# Tuning a nanobody against YhbY

The target is YhbY, an RNA-binding protein involved in ribosome assembly, here from Myxococcia. The site combines a helix face, neighbouring strands and a proline-rich N-terminal tail.

Target sequence: MAPPPRPAPPLSGNQSRHLRALAHSTKPVVQVGKNGWSAGLRAEIDAALLAHELIKVRITGEAPLDSGALAVHIAAENGAAVVQTVGHTLTVYRRHPNKPKIELPKRRQGARP

Starting nanobody: QVQLQESGGGLVQAGGSLRLSCAASGSTGRIKMNGWYRQAPGKQRELLASILSNGAIRYADSVKDRFTISRDNAKNTVYLQINSLKPEDTAVYYCNSVVQRANYYYYSYWGQGTQVTVSS

In silico complex, binder last:
């Protein structure tokens, strides 16, 4: 595994709203069950982010963690932004390093690389 | 934004100990988790220990009983005490902070790392 990529800057408010709007009709593609946070789940989320960039992760009633705890793990270990938590569903975004699919609106805060 | 600075690494004999520090500066008020990770050459970065803002602590099985995470909120500093070091603990050690910037938005900040080298 390569070292973590340089962290992308935090999303602006308008970029986050754009992603939440795109996710409105998206079904969850990853479920979190009784095993909770695991290396397998991390790998599953990574693969989903590479395929889709914007995903929903659903926490089932059997899971031993809440949405806040899951959000912390995803943000830290997948290098992804958690842009929404509603009930037991998290909306998660990570730009593909080579072949991005989602075009974000321009930042209004002037942040640049 | 949050900047993190690790310190306390170095060269140590097997069986020895080090205390790693991670000082946070900037907009630190919304930190929800602090974590310590390491990455050895050719290996994946692995989580060693984390401490949530509510005080809950977790350790990886590989370092349980040898490593202790702690936090000094007054100094905005997180520590990792690493005891009974073995050559296989040789790695760059990174600290991490996860920030909640709104009721729903989480983002992760990382330090630049500190090298720990354990000689036999």
């Amino acid at each position: 595994m390569a070292p973590p990529p340089r962290p992308a800057p935090p999303l602006s408010g308008n970029q986050s709203r754009h992603l939440r709007a795109l996710a409105h009709s998206t079904k969850p593609v990853v479920q979190v069950g009784k095993n909770g946070w695991s290396a397998g789940l991390r790998a599953e989320i990574d693969a989903a982010l590479l395929a889709h960039e914007l995903i929903k992760v659903r926490i089932t009633g059997e899971a031993p963690l809440d949405s806040g705890a899951l959000a912390v793990h995803i943000a830290a270990e997948n290098g992804a932004a958690v842009v929404q938590t509603v009930g037991h569903t998290l909306t998660v975004y990570r730009r593909h390093p080579n072949k991005p699919k989602i075009e974000l609106p321009k930042r209004r805060q002037g942040a640049r690389p | 934004q949050v900047q993190l600075q690790e310190s306390g690494g170095g060269l140590v004999q097997a069986g020895g100990s080090l205390r790693l520090s991670c000082a946070a500066s900037g907009s630190t008020g919304r930190i929800k988790m602090n974590g310590w990770y390491r990455q050895a050459p050719g290996k994946q970065r692995e989580l060693l220990a984390s401490i949530l803002s509510n005080g809950a602590i977790r350790y990886a099985d590989s370092v349980k009983d040898r490593f202790t995470i702690s936090r000094d909120n007054a100094k905005n500093t997180v520590y990792l005490q690493i005891n009974s070091l073995k050559p296989e603990d040789t790695a760059v050690y990174y600290c991490n902070s996860v920030v909640q910037r709104a009721n729903y938005y989480y983002y992760s900040y990382w330090g630049q790392g500190t090298q720990v080298t354990v000689s036999s």

Residues are numbered sequentially along each chain, not by an antibody scheme. All structures and binding changes here come from a model's predictions rather than from measurement.

## Round 1

What happens with arginine in place of Tyr105 and lysine in place of Tyr106, both in the binder's CDR3 loop? Computed binding goes down. Tyr105 lies against target Leu11, Ala81 and Val83, and Tyr106 against target Ala71, Val72 and Val82. The variant cannot be placed reliably, perhaps because charges suit this nonpolar surface poorly.

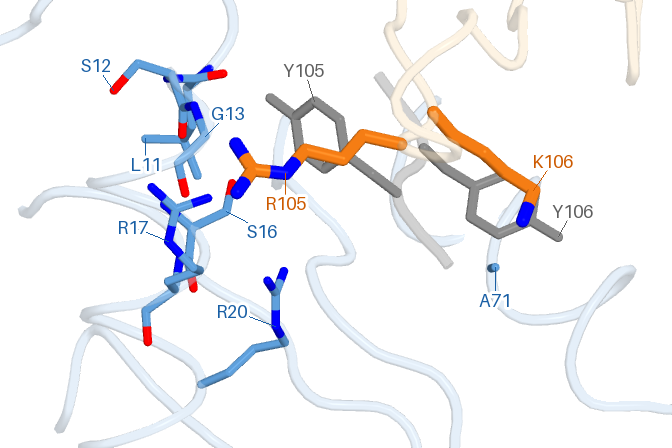
Arg105 and Lys106 (orange) and the old tyrosines (gray), overlaid on the earlier pose near target Leu11, Arg20 and Ala71 (blue). Each close-up shows one of several predicted models, with close polar atoms joined by dashes; the description keeps to bonds found in a majority of the models.

## Round 2

How about leucine in place of Tyr105 and valine in place of Tyr106? Predicted binding is reduced, and no dependable pose emerges. Both newcomers are nonpolar, so greasiness alone seems insufficient to replace this pair of broad rings.

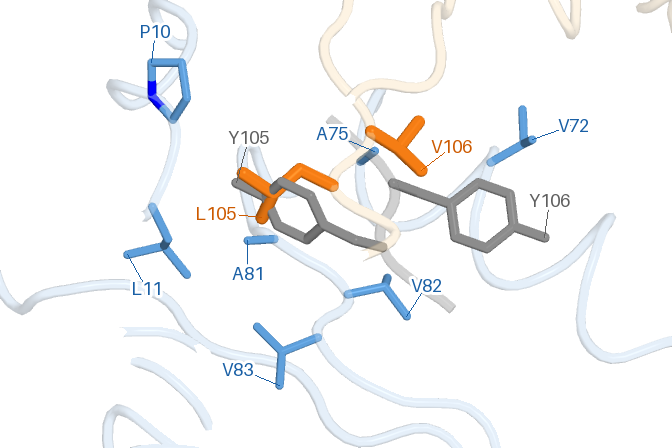
The swaps to Leu105 and Val106, with target Leu11, Val72, Val82 and Val83.

## Round 3

Elsewhere in CDR3, what comes of alanine in place of Val98 and arginine in place of Tyr107? Computed binding drops. Val98 rests on target Val72 and Ala76, while Tyr107 meets target Pro10 and hydrogen-bonds to the Ala8 backbone. The variant's placement is uncertain, and either swap could be responsible.

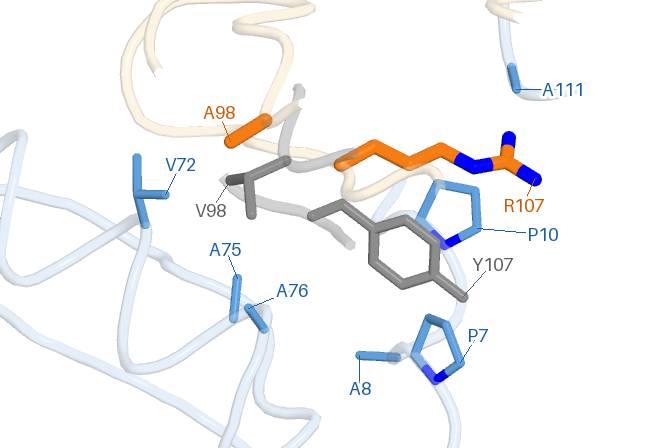
The swaps to Ala98 and Arg107, with target Ala8, Pro10, Val72 and Ala76.

## Round 4

What does arginine in place of Tyr106 do alone? It reduces predicted binding and leaves no trustworthy pose. Arginine could in principle keep the backbone hydrogen bond with target Val82, so the likelier loss is the ring's fit against target Ala71, Val72 and Val82.

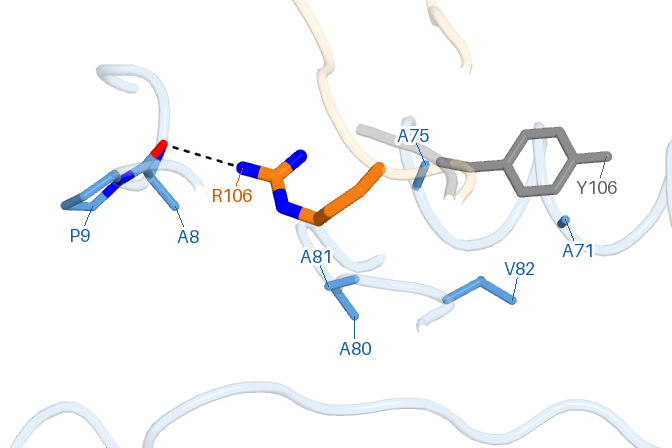
Arginine at binder position 106, with target Ala71, Ala75 and Val82.

## Round 5

What follows from alanine in place of Met33, in CDR1, and tryptophan in place of Tyr105? Computed binding goes up, and both swaps enter the running best. Ala33 only grazes target Val72, where methionine sat snugly. Trp105 trades tyrosine's contacts for packing against target Arg20 and a hydrogen bond to the Val83 backbone.

The pose also shifts: binder Lys32 reaches target Val72, and binder Tyr37 bonds to the target's Ala76 backbone. Neither swap can claim the gain alone.

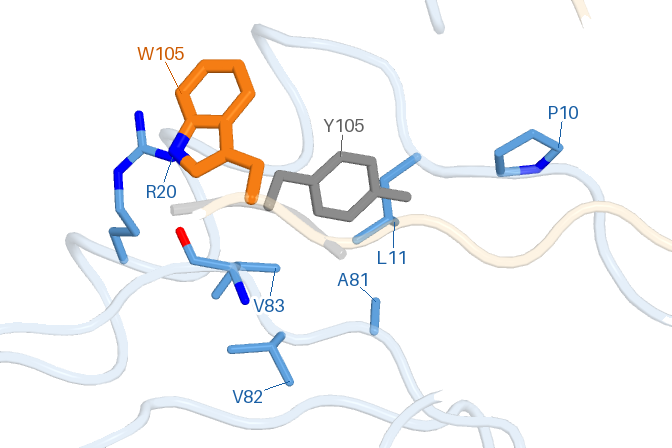
Tryptophan at binder position 105, with target Leu11, Arg20 and Val83.

## Round 6

How does the binder fare with tyrosine in place of Arg58, in CDR2, and isoleucine in place of Arg101, in CDR3? Predicted binding is greatly reduced, with no reliable pose. Arg58 leans on target Glu77 whereas Arg101 has no steady partner, which casts suspicion on position 58.

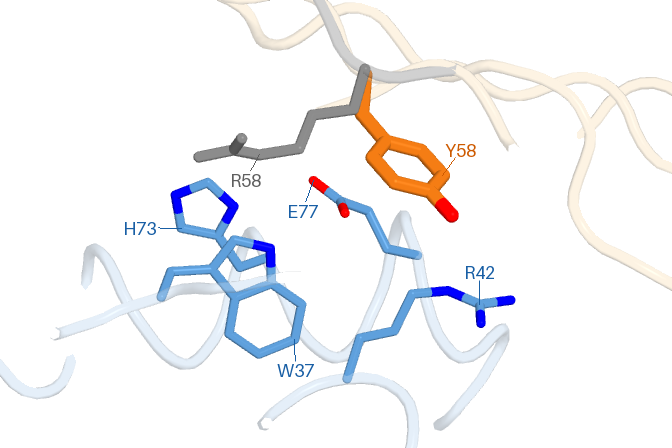
Tyrosine at binder position 58, overlaid on the earlier pose near target Trp37, His73 and Glu77.

## Round 7

What about glycine in place of Ala56, in CDR2, and aspartate in place of Tyr104, in CDR3? Predicted binding is improved, and both are kept. Position 56 has no lasting contact either way, and Asp104 touches target Thr85 as tyrosine did, so the contacts leave the gain unexplained.

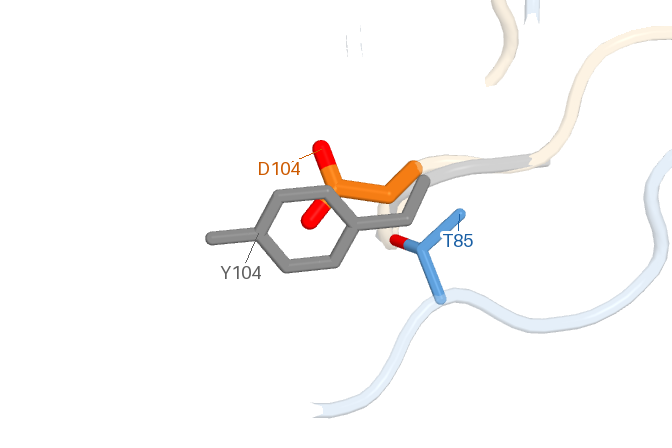
Aspartate at binder position 104, beside target Thr85.

## Round 8

Where do methionine in place of Arg58 and lysine in place of Tyr107 lead? Computed binding falls steeply, and the pose becomes uncertain. In the running best, Arg58 forms a salt bridge with target Glu77, which neutral methionine cannot supply. Tyr107 covers target Leu11, Ala81 and Val83 and bonds to Ser16, so both swaps may contribute.

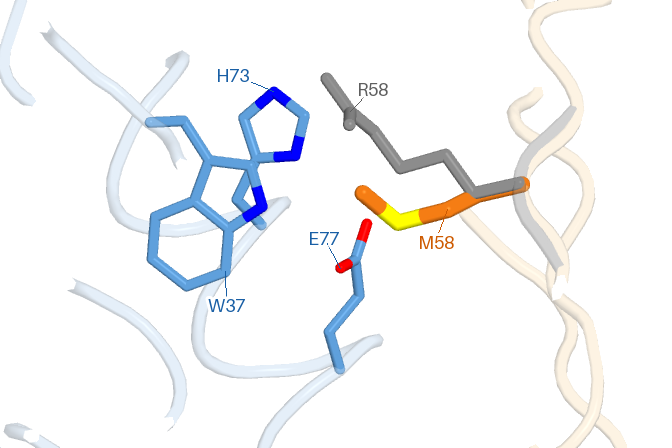
Methionine at binder position 58, overlaid on the earlier pose near target Trp37, His73 and Glu77.

## Round 9

And valine in place of Tyr107, by itself? Computed binding goes up, giving a new running best. Valine gives up tyrosine's contacts and merely brushes target Ala81. However, binder Asp104 gains a backbone hydrogen bond with target Gln84, and Trp105 moves from target Arg20 to Ser12 and Gly13. A smaller side chain may let the loop settle better.

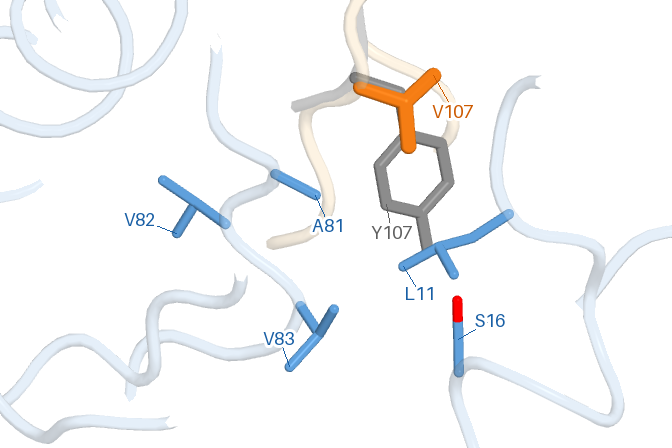
Valine at binder position 107, with target Leu11, Ser16, Ala81 and Val83.

## Round 10

What results from tryptophan in place of Arg101 and glutamine in place of Asp104? Predicted binding is reduced. Trp101 rests against target Pro113, which arginine only skimmed. Gln104 keeps target Thr85 but loses the packing and backbone bond with Gln84, though the paired swaps obscure the cause.

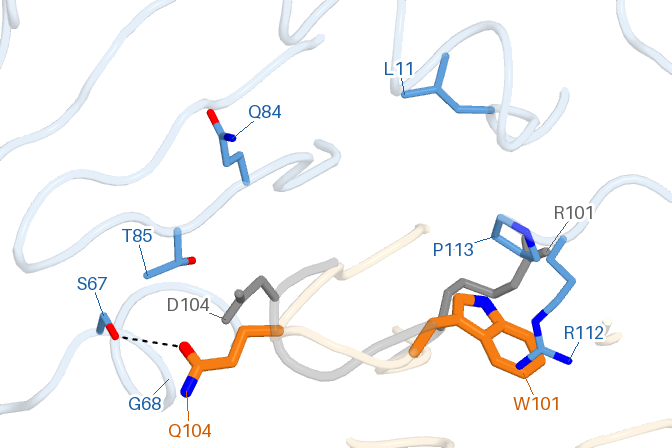
The swaps to Trp101 and Gln104, with target Gln84, Thr85 and Pro113.

## Round 11

What if CDR3 carries glutamine in place of Trp105 and valine in place of Ser108? Predicted binding is improved, and the running best takes both. Of tryptophan's partners, Gln105 retains only target Val83. Val108 exchanges serine's hydrogen bonds to the target's Ala75 and Ala80 backbone for nonpolar contact with Ala75. Binder Arg101 gains a bond to the target's Leu11 backbone, while Asp104 loses its bond to target Gln84. These trades offer no clear explanation.

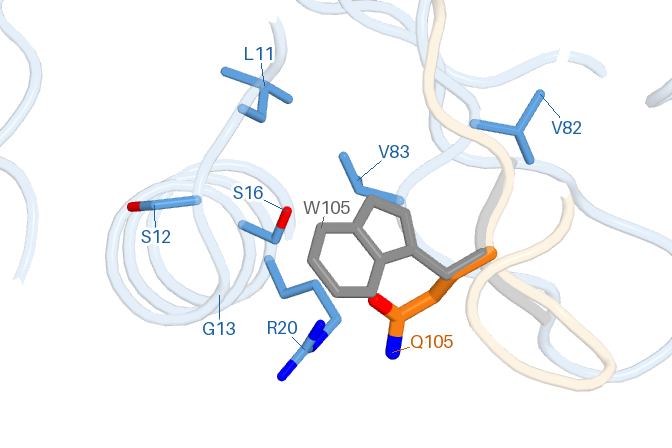
Glutamine at binder position 105, with target Ser12, Gly13, Ser16 and Val83.

## Round 12

What is the effect of isoleucine in place of Arg101 alone? Predicted binding is essentially unchanged, and the running best keeps arginine. The bond to target Leu11 disappears, but Ile101 finds target Pro113 and binder Ser50 meets target Glu77. That bond appears dispensable or readily offset.

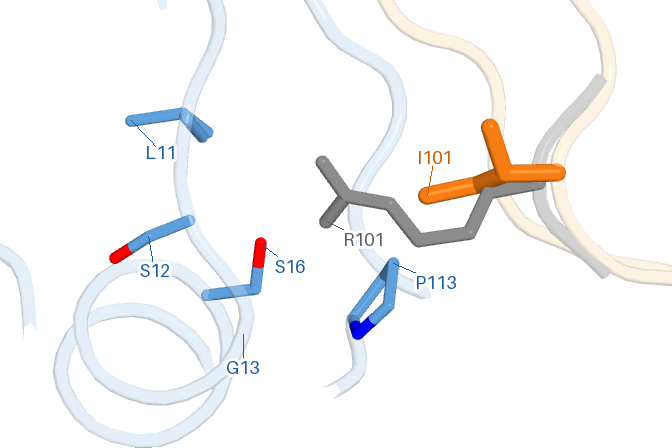
Isoleucine at binder position 101, with target Leu11 and Pro113.

## Round 13

How does tyrosine in place of Leu52, in CDR2, combine with isoleucine in place of Arg101? Computed binding goes down. Leucine scarcely reaches the target's helix, whereas Tyr52 presses on target Ala69 and bonds to His73. Ile101 meets target Pro10. The pose shifts, and binder Tyr37 loses its bonds to the target's Ala76 and Gly79 backbone. Since Ile101 alone is neutral, the bulkier Tyr52 is the likelier cause.

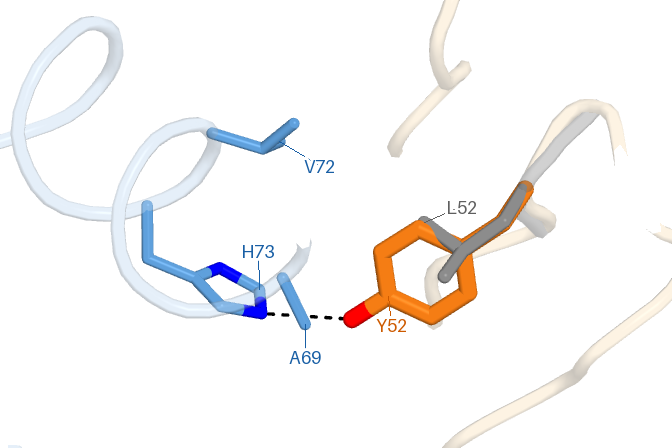
Tyrosine at binder position 52 near target Ala69, Val72 and His73, with the old binder overlaid on the new pose.

## Round 14

What happens with phenylalanine in place of both Asp104 and Tyr106? Predicted binding is sharply reduced. Phe106 preserves tyrosine's contacts, including the backbone bond with target Val82, while position 104 leaves target Thr85 for Gly68. That points tentatively to Phe104, although the missing hydroxyl at 106 could also matter.

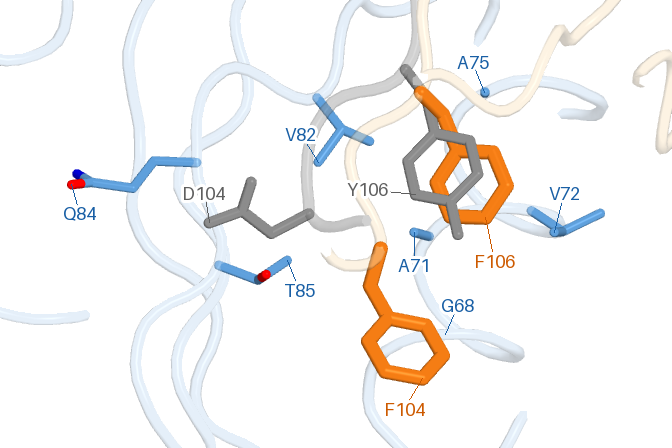
Phenylalanines at binder positions 104 and 106, with target Gly68, Val72, Val82 and Thr85.

## Round 15

What comes of lysine in place of Arg58 and tyrosine in place of Arg101? Computed binding goes far down. Arg58 lies against target Trp37 and pairs with Glu77; lysine, despite its charge, hardly reaches Glu77. Tyr101 finds no stable partner, and binder Tyr106 loses its backbone bond with target Val82. Arginine's length and flat tip may matter alongside its charge.

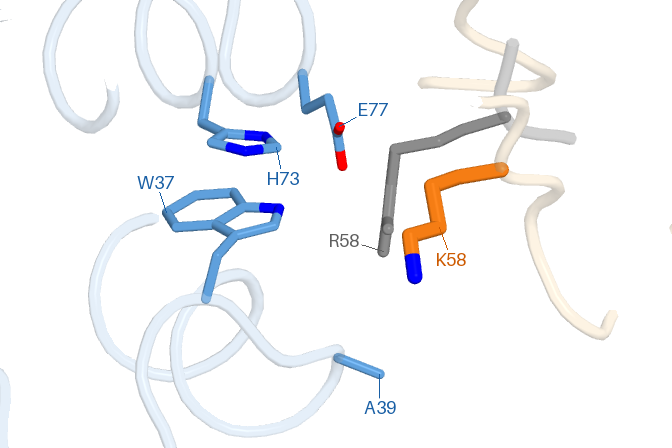
Lysine at binder position 58, with target Trp37 and Glu77.

## Round 16

What does tyrosine in place of Arg58 do alone? It greatly reduces predicted binding. Tyr58 sits against target His73 instead of Trp37 and Glu77. The pose shifts, costing binder Tyr37 its hydrogen bonds and binder Lys32 its contact with target Val72. This single swap suggests that Arg58 helps orient the whole nanobody.

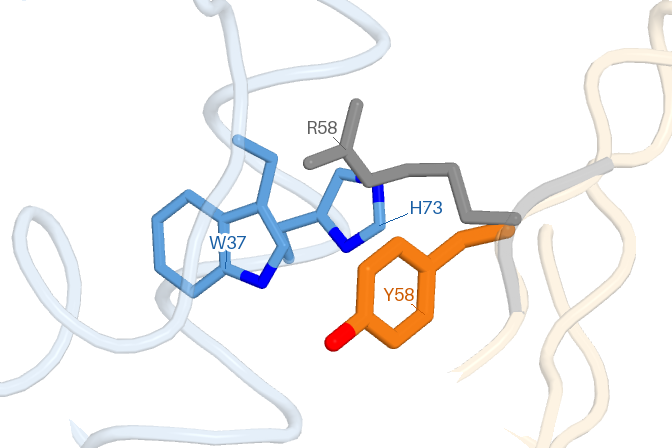
Tyrosine at binder position 58 near target Trp37 and His73, with the old binder overlaid on the new pose.

## Round 17

How about arginine in place of Lys32, in CDR1, and proline in place of Arg58? Computed binding plunges. Arg32 only brushes target Val72, lysine's partner, and Pro58 makes no lasting contact. The pose moves and binder Tyr37 again loses its bonds, consistent with a missing anchor at 58.

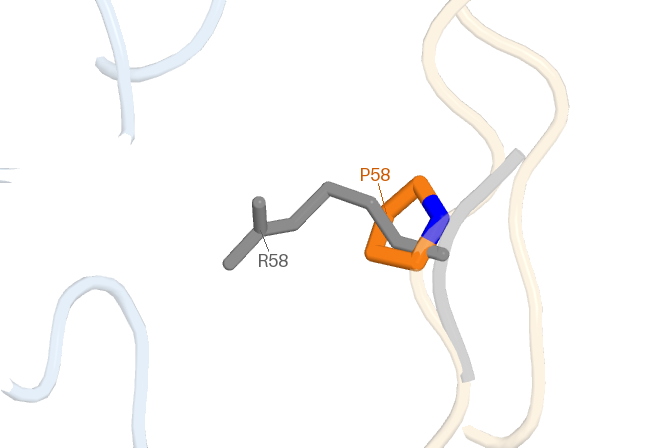
Proline at binder position 58, with the old binder overlaid on the new pose and no target residue close enough to draw.

## Round 18

On the present running best, what follows from tyrosine in place of Arg58 and isoleucine in place of Arg101? Predicted binding is much reduced, with no credible pose. Rounds 12 and 16 separate these swaps, and they implicate the loss of Arg58's hold on target Trp37 and Glu77 rather than Arg101's bond to target Leu11.

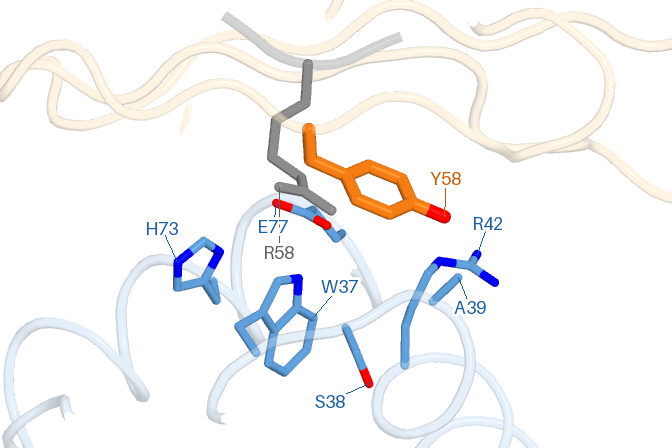
Tyrosine at binder position 58, with target Trp37, Arg42, His73 and Glu77.

## What this target wants

The best design overall comes from round 11, with predicted binding far above the start. It carries Ala33, Gly56, Asp104, Gln105, Val107 and Val108, and its interface is modelled with confidence.

Final sequence: QVQLQESGGGLVQAGGSLRLSCAASGSTGRIKANGWYRQAPGKQRELLASILSNGGIRYADSVKDRFTISRDNAKNTVYLQINSLKPEDTAVYYCNSVVQRANDQYVVYWGQGTQVTVSS

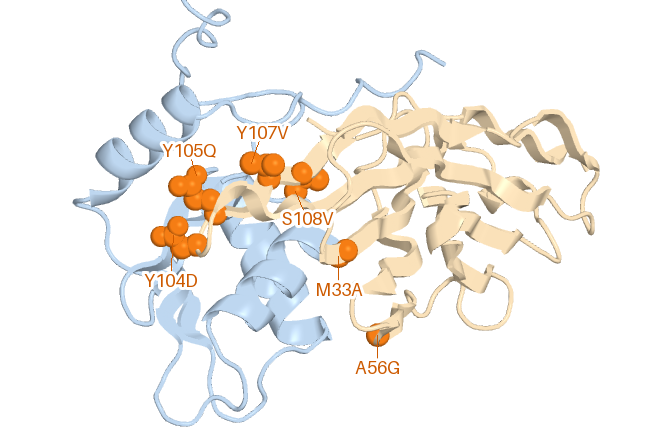
The final complex, with the target pale blue, the binder pale orange and side chains that differ from the start as orange spheres.

Above all, the predictions favor arginine at binder position 58, against target Trp37 and Glu77. They also favor tyrosine at 106, covering target Ala71, Val72 and Val82 while its backbone pairs with Val82. Around these anchors, binder Val98 and Val108 meet alanines on the target's helix, binder Tyr37 bonds to the target's backbone, and other framework residues hold the proline-rich tail.

Extra bulk and contacts do not reliably raise computed binding. Valine outperforms tyrosine at binder position 107, and the smaller residues at 33, 56, 104 and 105 are favored, though only as parts of paired swaps. Position 101 accepts arginine or isoleucine. The predictions argue against replacing Arg58, putting a positive charge at 106 and, less certainly, placing tyrosine at 52 or phenylalanine at 104.